Nanobody designs against a TetR family regulator from Parvibaculaceae

Target, a TetR family transcriptional regulator: MTPPATAPAKAVATATRAGTPKARAPEAKQARAEALLQAAEAALVDASYHDITMLEIAKRAGLAKGTVYLYYPSKEALFLAVLMHKLDACFVAIDEGLKGDRQSADHIAKVLTGALLGPHALLSLLSLLFSQLEPGAGIDALVDFKRKLSARISDIGSTIEHSGGLKEGEGATLITRACALAIGLQQFASPPPDVIAELAIRAPELKKQPMNVEAELTDTLSDIIKARMSA

Starting binder, a nanobody (VHH): QVQLVESGGGLVQAGDSLRLSCAASGLTISTYVMGWFRQAPGREREFVASILKLGITSYGTDSVKGRFAISRDNAKNTMYLQMNSLKPEDTAVYYCAASRSGANRGLYDYWGQGTQVTVSS

Here is the predicted structure of the unmutated complex.
């Protein structure tokens, strides 16, 4: 019996597999860090944060699990970095949507709502920020994140103030409130599916239409902005 | 039974335009957050654009923003992606998706089979 053709030079390519011990050049190390962020972001297309593992992320990025920890000390630190990347895009969208002359409260509210609710997975990660990501990230990642976020909120706050004719500091307060409202509204709008199913059986008279987070956030922000414009 | 069916893909040259369609059945698109995703060969699936229940739109990257436009026609129960100034890097399978929970859970409940877009230089 002739054995099948020996596994061809595929085994020789092991140096390109996950688990290459250490990047030899700064560009390779930076590329791997970026690949890990992209893999984590892609995993959010397929699964919720809670179901994603560092092993799965390493596999998606073509790296050994231990290698991932050279770049990100925890799952929480990695997903804080993902969240910061998504928040940067969110703040760019706000800047673009508030270009030009003074804008109405309704327009500003719609821009903020779209920037927070439209991007994939942004609100889901933001909803985990204080309960999961910050407590688990480690102090160095947490401090880095908070410094970056603080600077960006200051910048976007100035844009909002210019757009709405608001006082210095009110823009930063508004975006902070918008984030808090979005987090809270999401929680009210997202009861566990098993609770919904059980209520449909046990107490159908208690069924309500789900909260429309988009409408609630837009209407609330518009009211807040109008009140500030009048002050 | 929910079905999302993409159409309008094809082979085009750089600089050309295409309009993708996503025809939905078994759901009413105005009650869902609708989105477009794409997957290039050897790449992870990535977010392209979304349209919220109230019609607010969002886009994934700066390279897509300004060139692509998501829209919907509720009467036809169809979502669209207008793609202008196409580049070879836009080559991918494009998927439509629907989420009842919206972006707040990060997961889309229903997915189409995809339509291939190929942009030659």
């Amino acid at each position: 019996m002739t054995p099948p053709a020996t596994a061809p030079a595929k085994a020789v390519a092991t140096a390109t597999r996950a688990g290459t011990p250490k990047a030899r050049a700064p560009e390779a190390k930076q590329a791997r860090a970026e690949a890990l962020l992209q893999a984590a972001e892609a995993a959010l297309v397929d699964a919720s944060y809670h179901d994603i593992t560092m092993l799965e992320i390493a596999k998606r990025a073509g790296l050994a699990k231990g290698t991932v920890y050279l770049y990100y000390p925890s799952k929480e630190a990695l997903f804080l970095a993902v969240l910061m990347h998504k928040l940067d895009a969110c703040f760019v969208a706000i800047d673009e949507g508030l270009k030009g002359d003074r804008q109405s409260a309704d327009h500003i509210a719609k821009v903020l709502t779209g920037a927070l609710l439209g991007p994939h997975a942004l609100l889901s990660l933001l909803s985990l920020l204080f309960s999961q990501l910050e407590p688990g990230a480690g102090i160095d990642a947490l401090v880095d994140f908070k410094r970056k976020l603080s600077a960006r909120i200051s910048d976007i706050g100035s844009t909002i103030e210019h757009s709405g004719g608001l006082k210095e500091g009110e823009g930063a307060t508004l975006i902070t409130r918008a984030c808090a409202l979005a987090i809270g509204l999401q929680q009210f709008a997202s009861p566990p599916p098993d609770v919904i199913a059980e209520l449909a059986i046990r107490a159908p008279e208690l069924k309500k239409q789900p909260m429309n987070v988009e409408a609630e956030l837009t209407d609330t922000l518009s009211d807040i902005i109008k009140a500030r414009m009048s002050a | 039974q929910v079905q999302l069916v993409e159409s309008g893909g094809g082979l085009v040259q750089a600089g050309d335009s295409l309009r993708l369609s996503c025809a939905a059945s078994g759901l009413t698109i105005s009650t869902y957050v609708m989105g477009w995703f794409r997957q290039a060969p050897g790449r992870e699936r990535e977010f392209v654009a979304s349209i919220l229940k109230l019609g607010i739109t969002s886009y994934g990257t700066d390279s897509v923003k300004g060139r692509f436009a998501i829209s919907r026609d509720n009467a036809k129960n169809t979502m669209y992606l207008q793609m202008n100034s196409l580049k070879p890097e836009d080559t991918a399978v494009y998927y439509c998706a629907a989420s009842r929970s919206g972006a707040n859970r990060g997961l889309y409940d229903y997915w189409g089979q995809g339509t291939q877009v190929t942009v030659s230089s």

The site was largely helical. The binder's CDR2 lay along target Thr113, Leu117, Gly118 and Glu214, its CDR3 reached Ala47, His120, Gln186 and Ser190, and its framework covered Val45 and formed a salt bridge with Arg60. Numbering is sequential along each chain and follows no antibody scheme.

All structures and outcomes here were computed, and none was measured. A script chose the swaps, always in the binder, and each trial was compared with the parent sequence, the best design up to that point.

Trial 1 put methionine in place of Leu52, arginine in place of Leu54 and aspartate in place of Ser58. Leu52 had rested against target Leu117 and Glu214, Leu54 against Glu214 and Ala215, and Ser58 against Gly118. Predicted affinity was far lower than for the parent sequence. No reliable complex emerged, so the cause was uncertain, although aspartate may have been costly to bury against an uncharged surface.

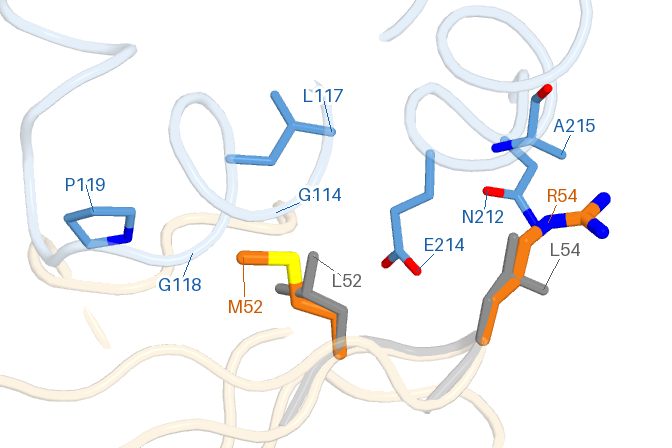
Binder Arg54 and Met52 overlaid on the parent pose near target Leu117, Glu214 and Ala215, with old side chains gray, new ones orange and target residues blue. The close-ups each come from a single predicted structure, whose polar contacts are dashed; only those that persist from model to model count as bonds in the text.

Trial 2 put tyrosine in place of Ser58, which had met target Gly118, and threonine in place of Ser101, which had no regular partner. The predicted hold tightened, and this variant became the parent sequence. Tyr58 spread over target Ala93, Ala115, Gly118 and Pro119, while the backbone of Thr101 hydrogen-bonded to Gln186. Binder Phe47 lost Pro119, and Asn104 lost its hydrogen bond to Ser190. Such small target residues leave room for a flat ring, which plausibly helped, though neither swap was tested alone.

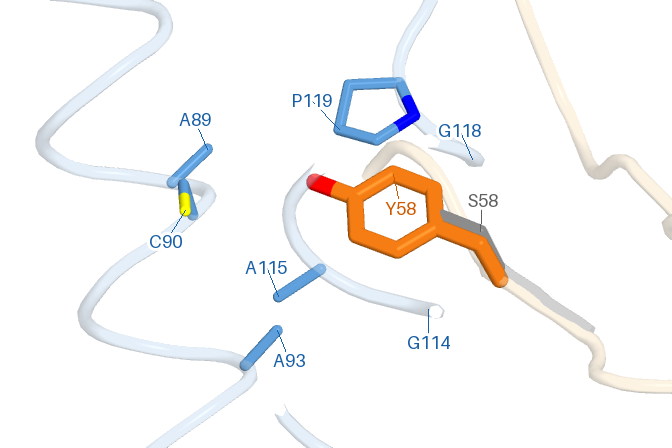
Tyrosine in place of binder Ser58, beside target Ala93, Ala115, Gly118 and Pro119.

Trial 3 put isoleucine in place of Leu52, glycine in place of Asn104 and threonine in place of Gly106. Leu52 had touched target Leu117 and Glu214, Asn104 had touched Gln186, and the Gly106 backbone had hydrogen-bonded to His120. The result was a large decrease in computed binding, with no dependable pose. Isoleucine and threonine both branch close to the backbone and may have crowded positions shaped for leucine and glycine.

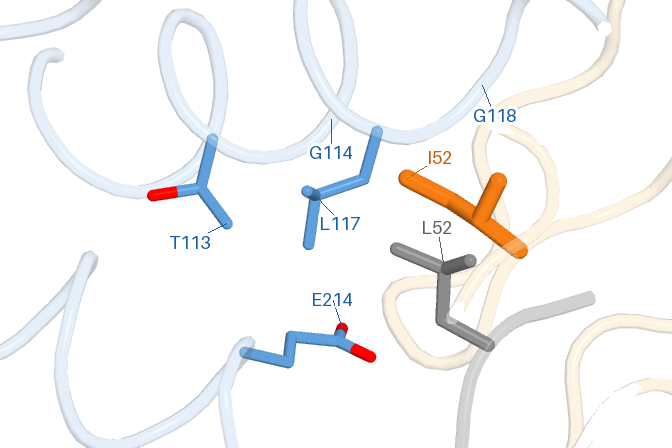
Isoleucine in place of binder Leu52, near target Leu117, Gly118 and Glu214.

Trial 4 put isoleucine in place of Leu54, leucine in place of Ala103 and lysine in place of Asn104. The old residues had touched target Glu214 and Ala215, Leu123, and Gln186, respectively. Predicted binding moved upward, and all these swaps joined the parent sequence.

The pose shifted. Leu103 lay against target Leu123 and Val213, and its backbone hydrogen-bonded to Gln186 and to the backbone of Ser124. Lys104 reached Gln186 and Ser190, while Ile54 kept the backbone hydrogen bond to Glu214 but left Ala215. Binder Lys53 gained packing with Glu214 and Leu107 with Ser48, whereas Ile56 lost Glu214 and Thr101 lost its bond to Gln186. Leucine probably filled a hydrophobic space better than alanine had, but the credit belonged to the swaps together.

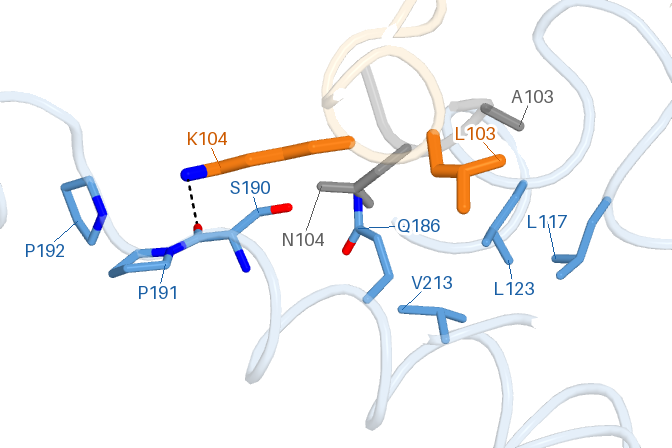
Binder Leu103 and Lys104 among target Leu123, Gln186, Ser190 and Val213.

Trial 5 put lysine in place of Ile54, leucine in place of Arg105 and valine in place of Tyr108. Ile54 had sat against target Glu214, while Arg105 had only grazed Ser48 and Ser124, and Tyr108 had grazed His120. The variant was predicted to associate far less readily than the parent sequence, and it could not be placed reliably. As in trial 1, a positive charge near Glu214 did not rescue the combination. The lightly touching residues may also have supported the shape of CDR3.

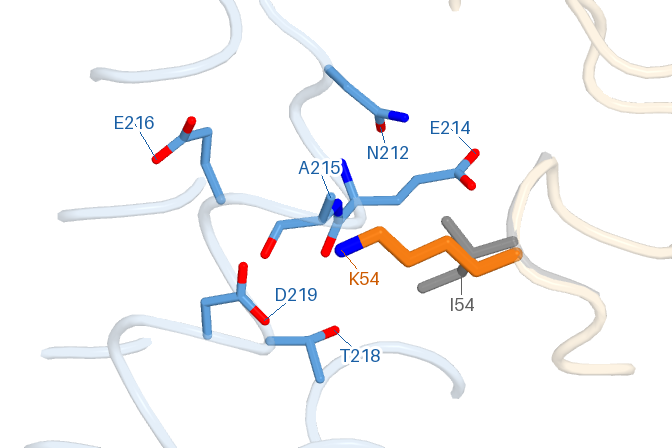
Binder Lys54 overlaid on the parent pose, near target Glu214, Ala215, Glu216 and Asp219.

Trial 6 put leucine in place of Lys53, glutamine in place of Tyr58 and phenylalanine in place of Leu107. Lys53 had held target Glu214 through packing and a backbone hydrogen bond, Tyr58 had covered Ala115, Gly118 and Pro119, and Leu107 had met Ala47 and Ser48. These changes sharply decreased the expected affinity and left the pose unresolved. Losing the flat ring at 58 and adding bulk at 107 were both possible causes.

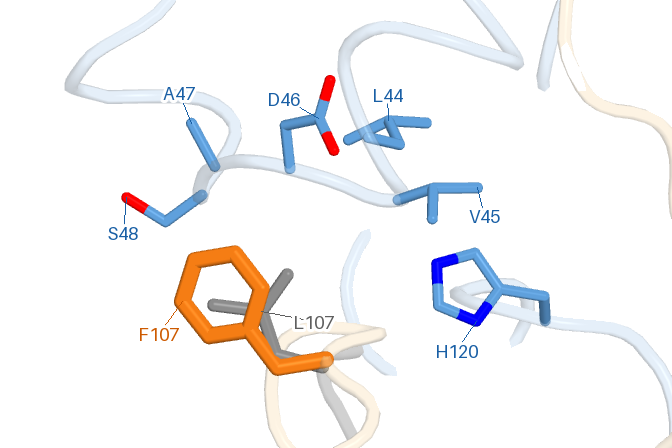
Phenylalanine in place of binder Leu107, near target Val45, Ala47 and Ser48.

Trial 7 put alanine in place of Ile54, asparagine in place of Leu103 and tryptophan in place of Leu107. Their old partners included target Glu214, Leu123 and Val213, and Ala47 and Ser48, respectively. Modelled affinity was much lower, and no convincing complex formed. Asparagine is close to leucine in size but polar, so it probably suited the hydrophobic partners of position 103 poorly. The other size changes could have contributed too.

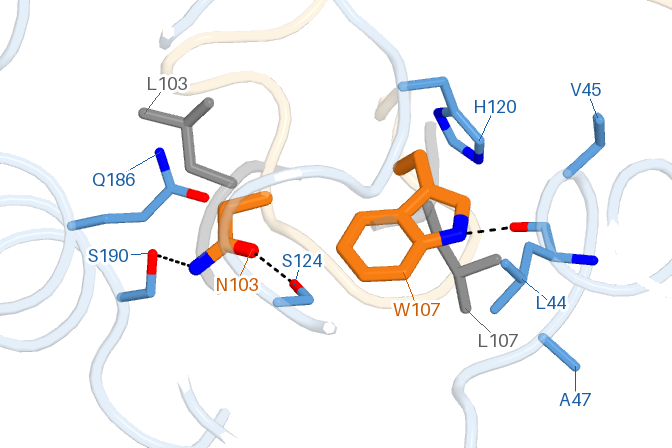
Binder Trp107 and Asn103, with target Val45, Ala47, Ser124 and Gln186.

Trial 8 put arginine in place of Tyr58, phenylalanine in place of Leu103 and serine in place of Arg105. Tyr58 had covered the target's Gly118 patch, Leu103 had met Leu123 and Val213, and Arg105 had brushed Ser48 and Ser124. The predicted hold loosened greatly. Without a trustworthy pose the cause stayed open, but the patch under position 58 offered arginine no acidic partner.

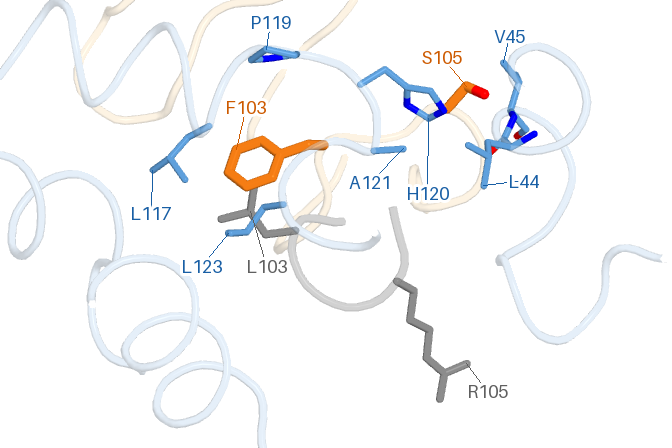
Binder Phe103 and Ser105 overlaid on the parent pose, near target Leu117, His120 and Leu123.

Trial 9 put proline in place of Leu52, which had touched target Leu117 and Glu214, and arginine in place of Lys104, which had touched Gln186 and Ser190. Computed binding showed a large decrease, and the binder found no settled position. Arginine preserved the charge, whereas proline shortened a packing side chain and constrained the backbone, making it the likelier culprit.

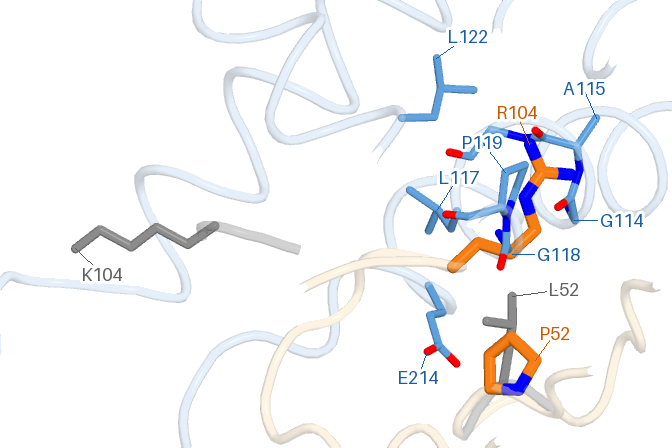
Binder Arg104 and Pro52 overlaid on the parent pose, with target Leu117, Gly118 and Glu214.

Trial 10 put lysine in place of Tyr58 and valine in place of Arg105. The tyrosine had lain over target Ala115, Gly118 and Pro119, and the arginine had made only glancing contact with Ser48 and Ser124. Predicted binding went steeply downward, with no reliable pose. A flexible, charged chain was probably a poor substitute for the ring, although every variant lacking Arg105 had also fared badly.

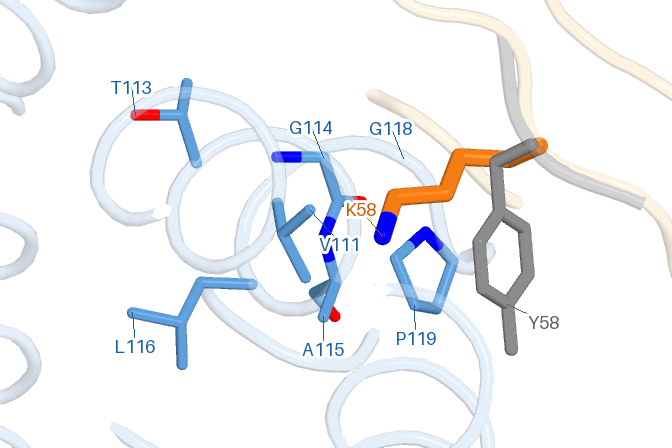
Binder Lys58 overlaid on the parent pose, near target Ala115, Gly118 and Pro119.

Trial 11 put leucine in place of Ile56, glycine in place of Tyr58 and glutamate in place of Lys104. Ile56 had touched target Lys110 and Thr113, Tyr58 the Gly118 patch, and Lys104 both Gln186 and Ser190. The variant was expected to associate less readily than the parent sequence. Leu56 added Gly114 and binder Phe47 regained Pro119, but Gly58 merely skimmed Gly118, Glu104 lost Ser190 and Leu107 lost Ser48. The lost packing apparently outweighed the gains. That the pose survived suggested an empty space at 58 might be easier to bear than a charge.

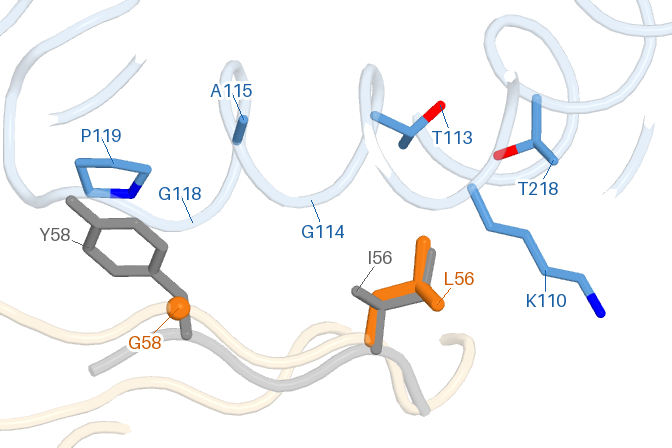
Binder Leu56 and Gly58, beside target Lys110, Thr113, Gly114 and Gly118.

Trial 12 put phenylalanine in place of both Leu103 and Leu107. The former had met target Leu123, Val213, Ser124 and Gln186, and the latter Ala47 and Ser48. The changes greatly decreased predicted affinity. Phe103 kept Leu123 and the Ser124 backbone bond and reached Leu117 and Glu214, but lost Val213 and the Gln186 bond. Phe107 kept the same partners, while binder Arg45 left target Val45. The rings may have been too bulky to let the loop seat as before.

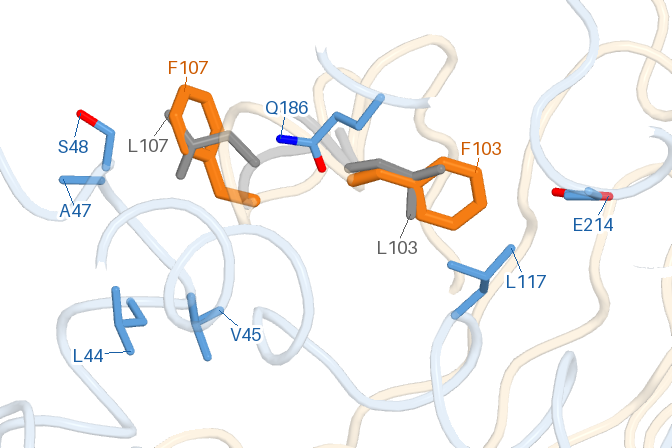
Binder Phe103 and Phe107, with target Ala47, Ser48, Leu117, Gln186 and Glu214.

Trial 13 put isoleucine in place of Ser50, which had hydrogen-bonded to the backbone of target Gly118, and alanine in place of Leu107, which had rested on Ala47 and Ser48. Predicted affinity was far lower, and the complex was not resolved. Isoleucine has no hydroxyl to make that bond and alanine has little reach, so either swap could have been responsible.

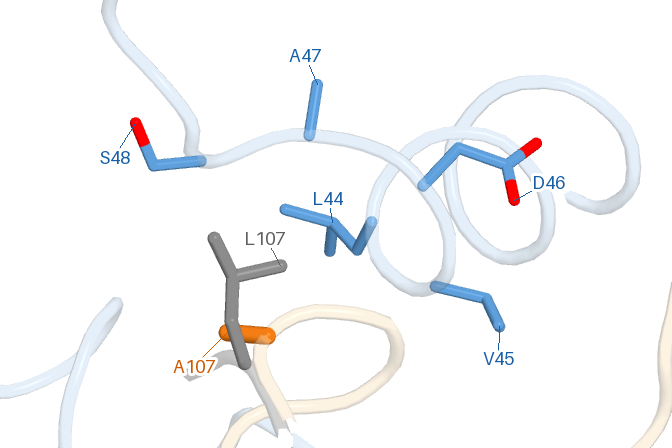
Binder Ala107 overlaid on the parent pose, near target Val45, Ala47 and Ser48.

Trial 14 put glycine in place of Tyr58, which had covered the target's Gly118 patch, and isoleucine in place of Leu107, next to Ala47 and Ser48. The modelled hold loosened greatly. Gly58 only brushed Gly114 and Gly118. Ile107 kept its partners, but binder Arg45 lost target Val45 and Leu103 lost its bond to Gln186. The drop exceeded that of trial 11, which also carried Gly58, hinting that side-chain shape at 107 mattered, although the accompanying swaps differed.

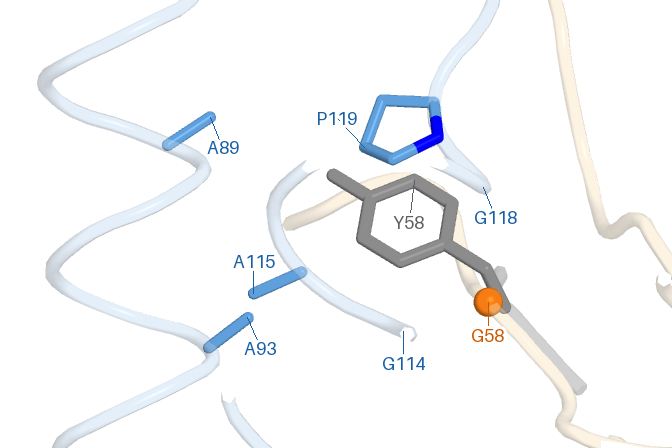
Glycine in place of binder Tyr58, near target Gly114, Ala115, Gly118 and Pro119.

Trial 15 put threonine in place of Lys53, which had lain against target Glu214, and asparagine in place of Lys104, which had reached Gln186 and Ser190. Computed binding decreased. Thr53 kept the old contacts and added hydrogen bonds to Asn212 and Glu214. Asn104 retained only a backbone bond to Gln186, and binder Leu103 lost its backbone pairing with Ser124. The extra hydrogen bonds seemingly did not make up for a less well seated CDR3.

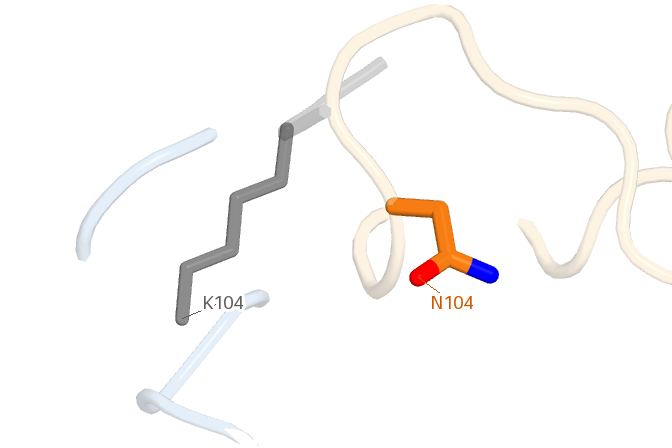
Asparagine in place of binder Lys104, with the parent overlaid on the new pose and no target residue close enough to draw.

Trial 16 put isoleucine in place of Val33, aspartate in place of Tyr58 and methionine in place of Lys104. Val33 had just grazed target Glu214, Tyr58 had covered the Gly118 patch, and Lys104 had met Gln186 and Ser190. Predicted binding went far downward, with no dependable pose. As in trial 1, a charge at 58 facing nonpolar residues was a plausible cause, though it was not isolated.

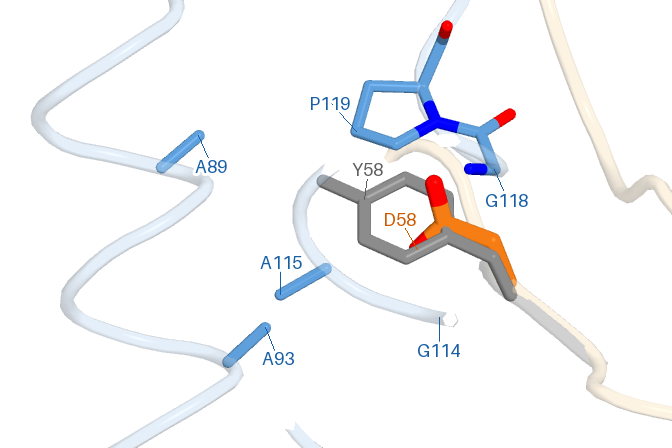
Binder Asp58 overlaid on the parent pose, near target Ala93, Ala115, Gly118 and Pro119.

Trial 17 put arginine in place of both Ser50 and Lys104, and isoleucine in place of Leu52. Ser50 had bonded to target Gly118, Leu52 had touched Leu117 and Glu214, and Lys104 had touched Gln186 and Ser190. The variant was predicted to associate much less readily than the parent sequence, and its placement was unreliable. Arginine probably had too little room where serine had approached the target backbone, though the other swaps had also appeared in variants that lost their pose.

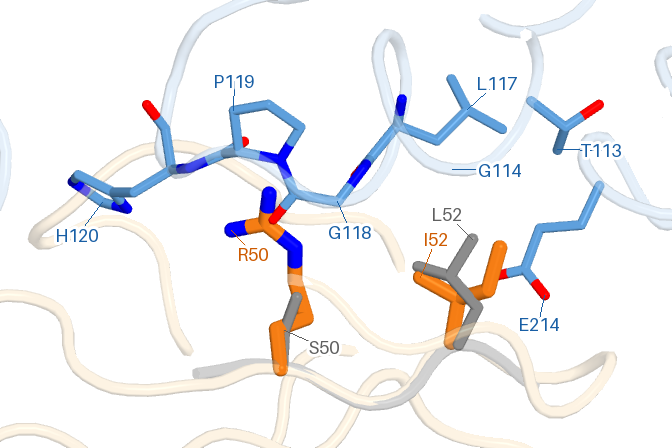
Binder Ile52 and Arg50 overlaid on the parent pose, near target Leu117, Gly118 and His120.

The best design overall came from trial 4 and carried Ile54, Tyr58, Thr101, Leu103 and Lys104. Its interface was modelled with confidence, and it was predicted to bind far better than the starting nanobody.

Final binder: QVQLVESGGGLVQAGDSLRLSCAASGLTISTYVMGWFRQAPGREREFVASILKIGITYYGTDSVKGRFAISRDNAKNTMYLQMNSLKPEDTAVYYCAASRTGLKRGLYDYWGQGTQVTVSS

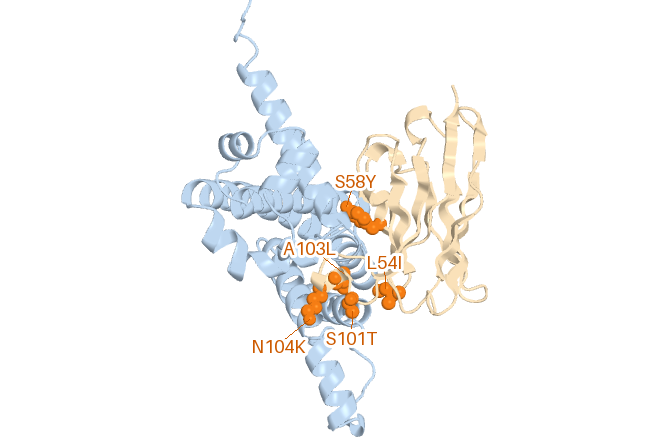
The whole final complex, with the target pale blue, the binder pale orange and the side chains that differ from the start as orange spheres.

For this target, the predictions favored a flat aromatic side chain at binder position 58, over target Ala115, Gly118 and Pro119, and leucine at 103, against Leu123 and Val213, with its backbone bonded to Ser124 and Gln186. They favored lysine at 104 to reach Ser190, leucines at 52 and 107, and a small hydrogen-bonding serine at 50. The backbones of Lys53 and Ile54 held target Glu214. In the unchanged framework, binder Phe37, Arg45, Phe47 and Trp111 covered target Val45 and His120, while Glu44 paired with Arg60 and Lys65 with Glu96, which also lay near the like charge of binder Asp62.

The predictions disfavored variants with a charge, glutamine or glycine at 58, a ring or polar side chain at 103, a positive charge or alanine at 54, or any of the replacements tried at 50, 52, 105 and 107. Because swaps always came in groups, these preferences remained inferences about the individual positions.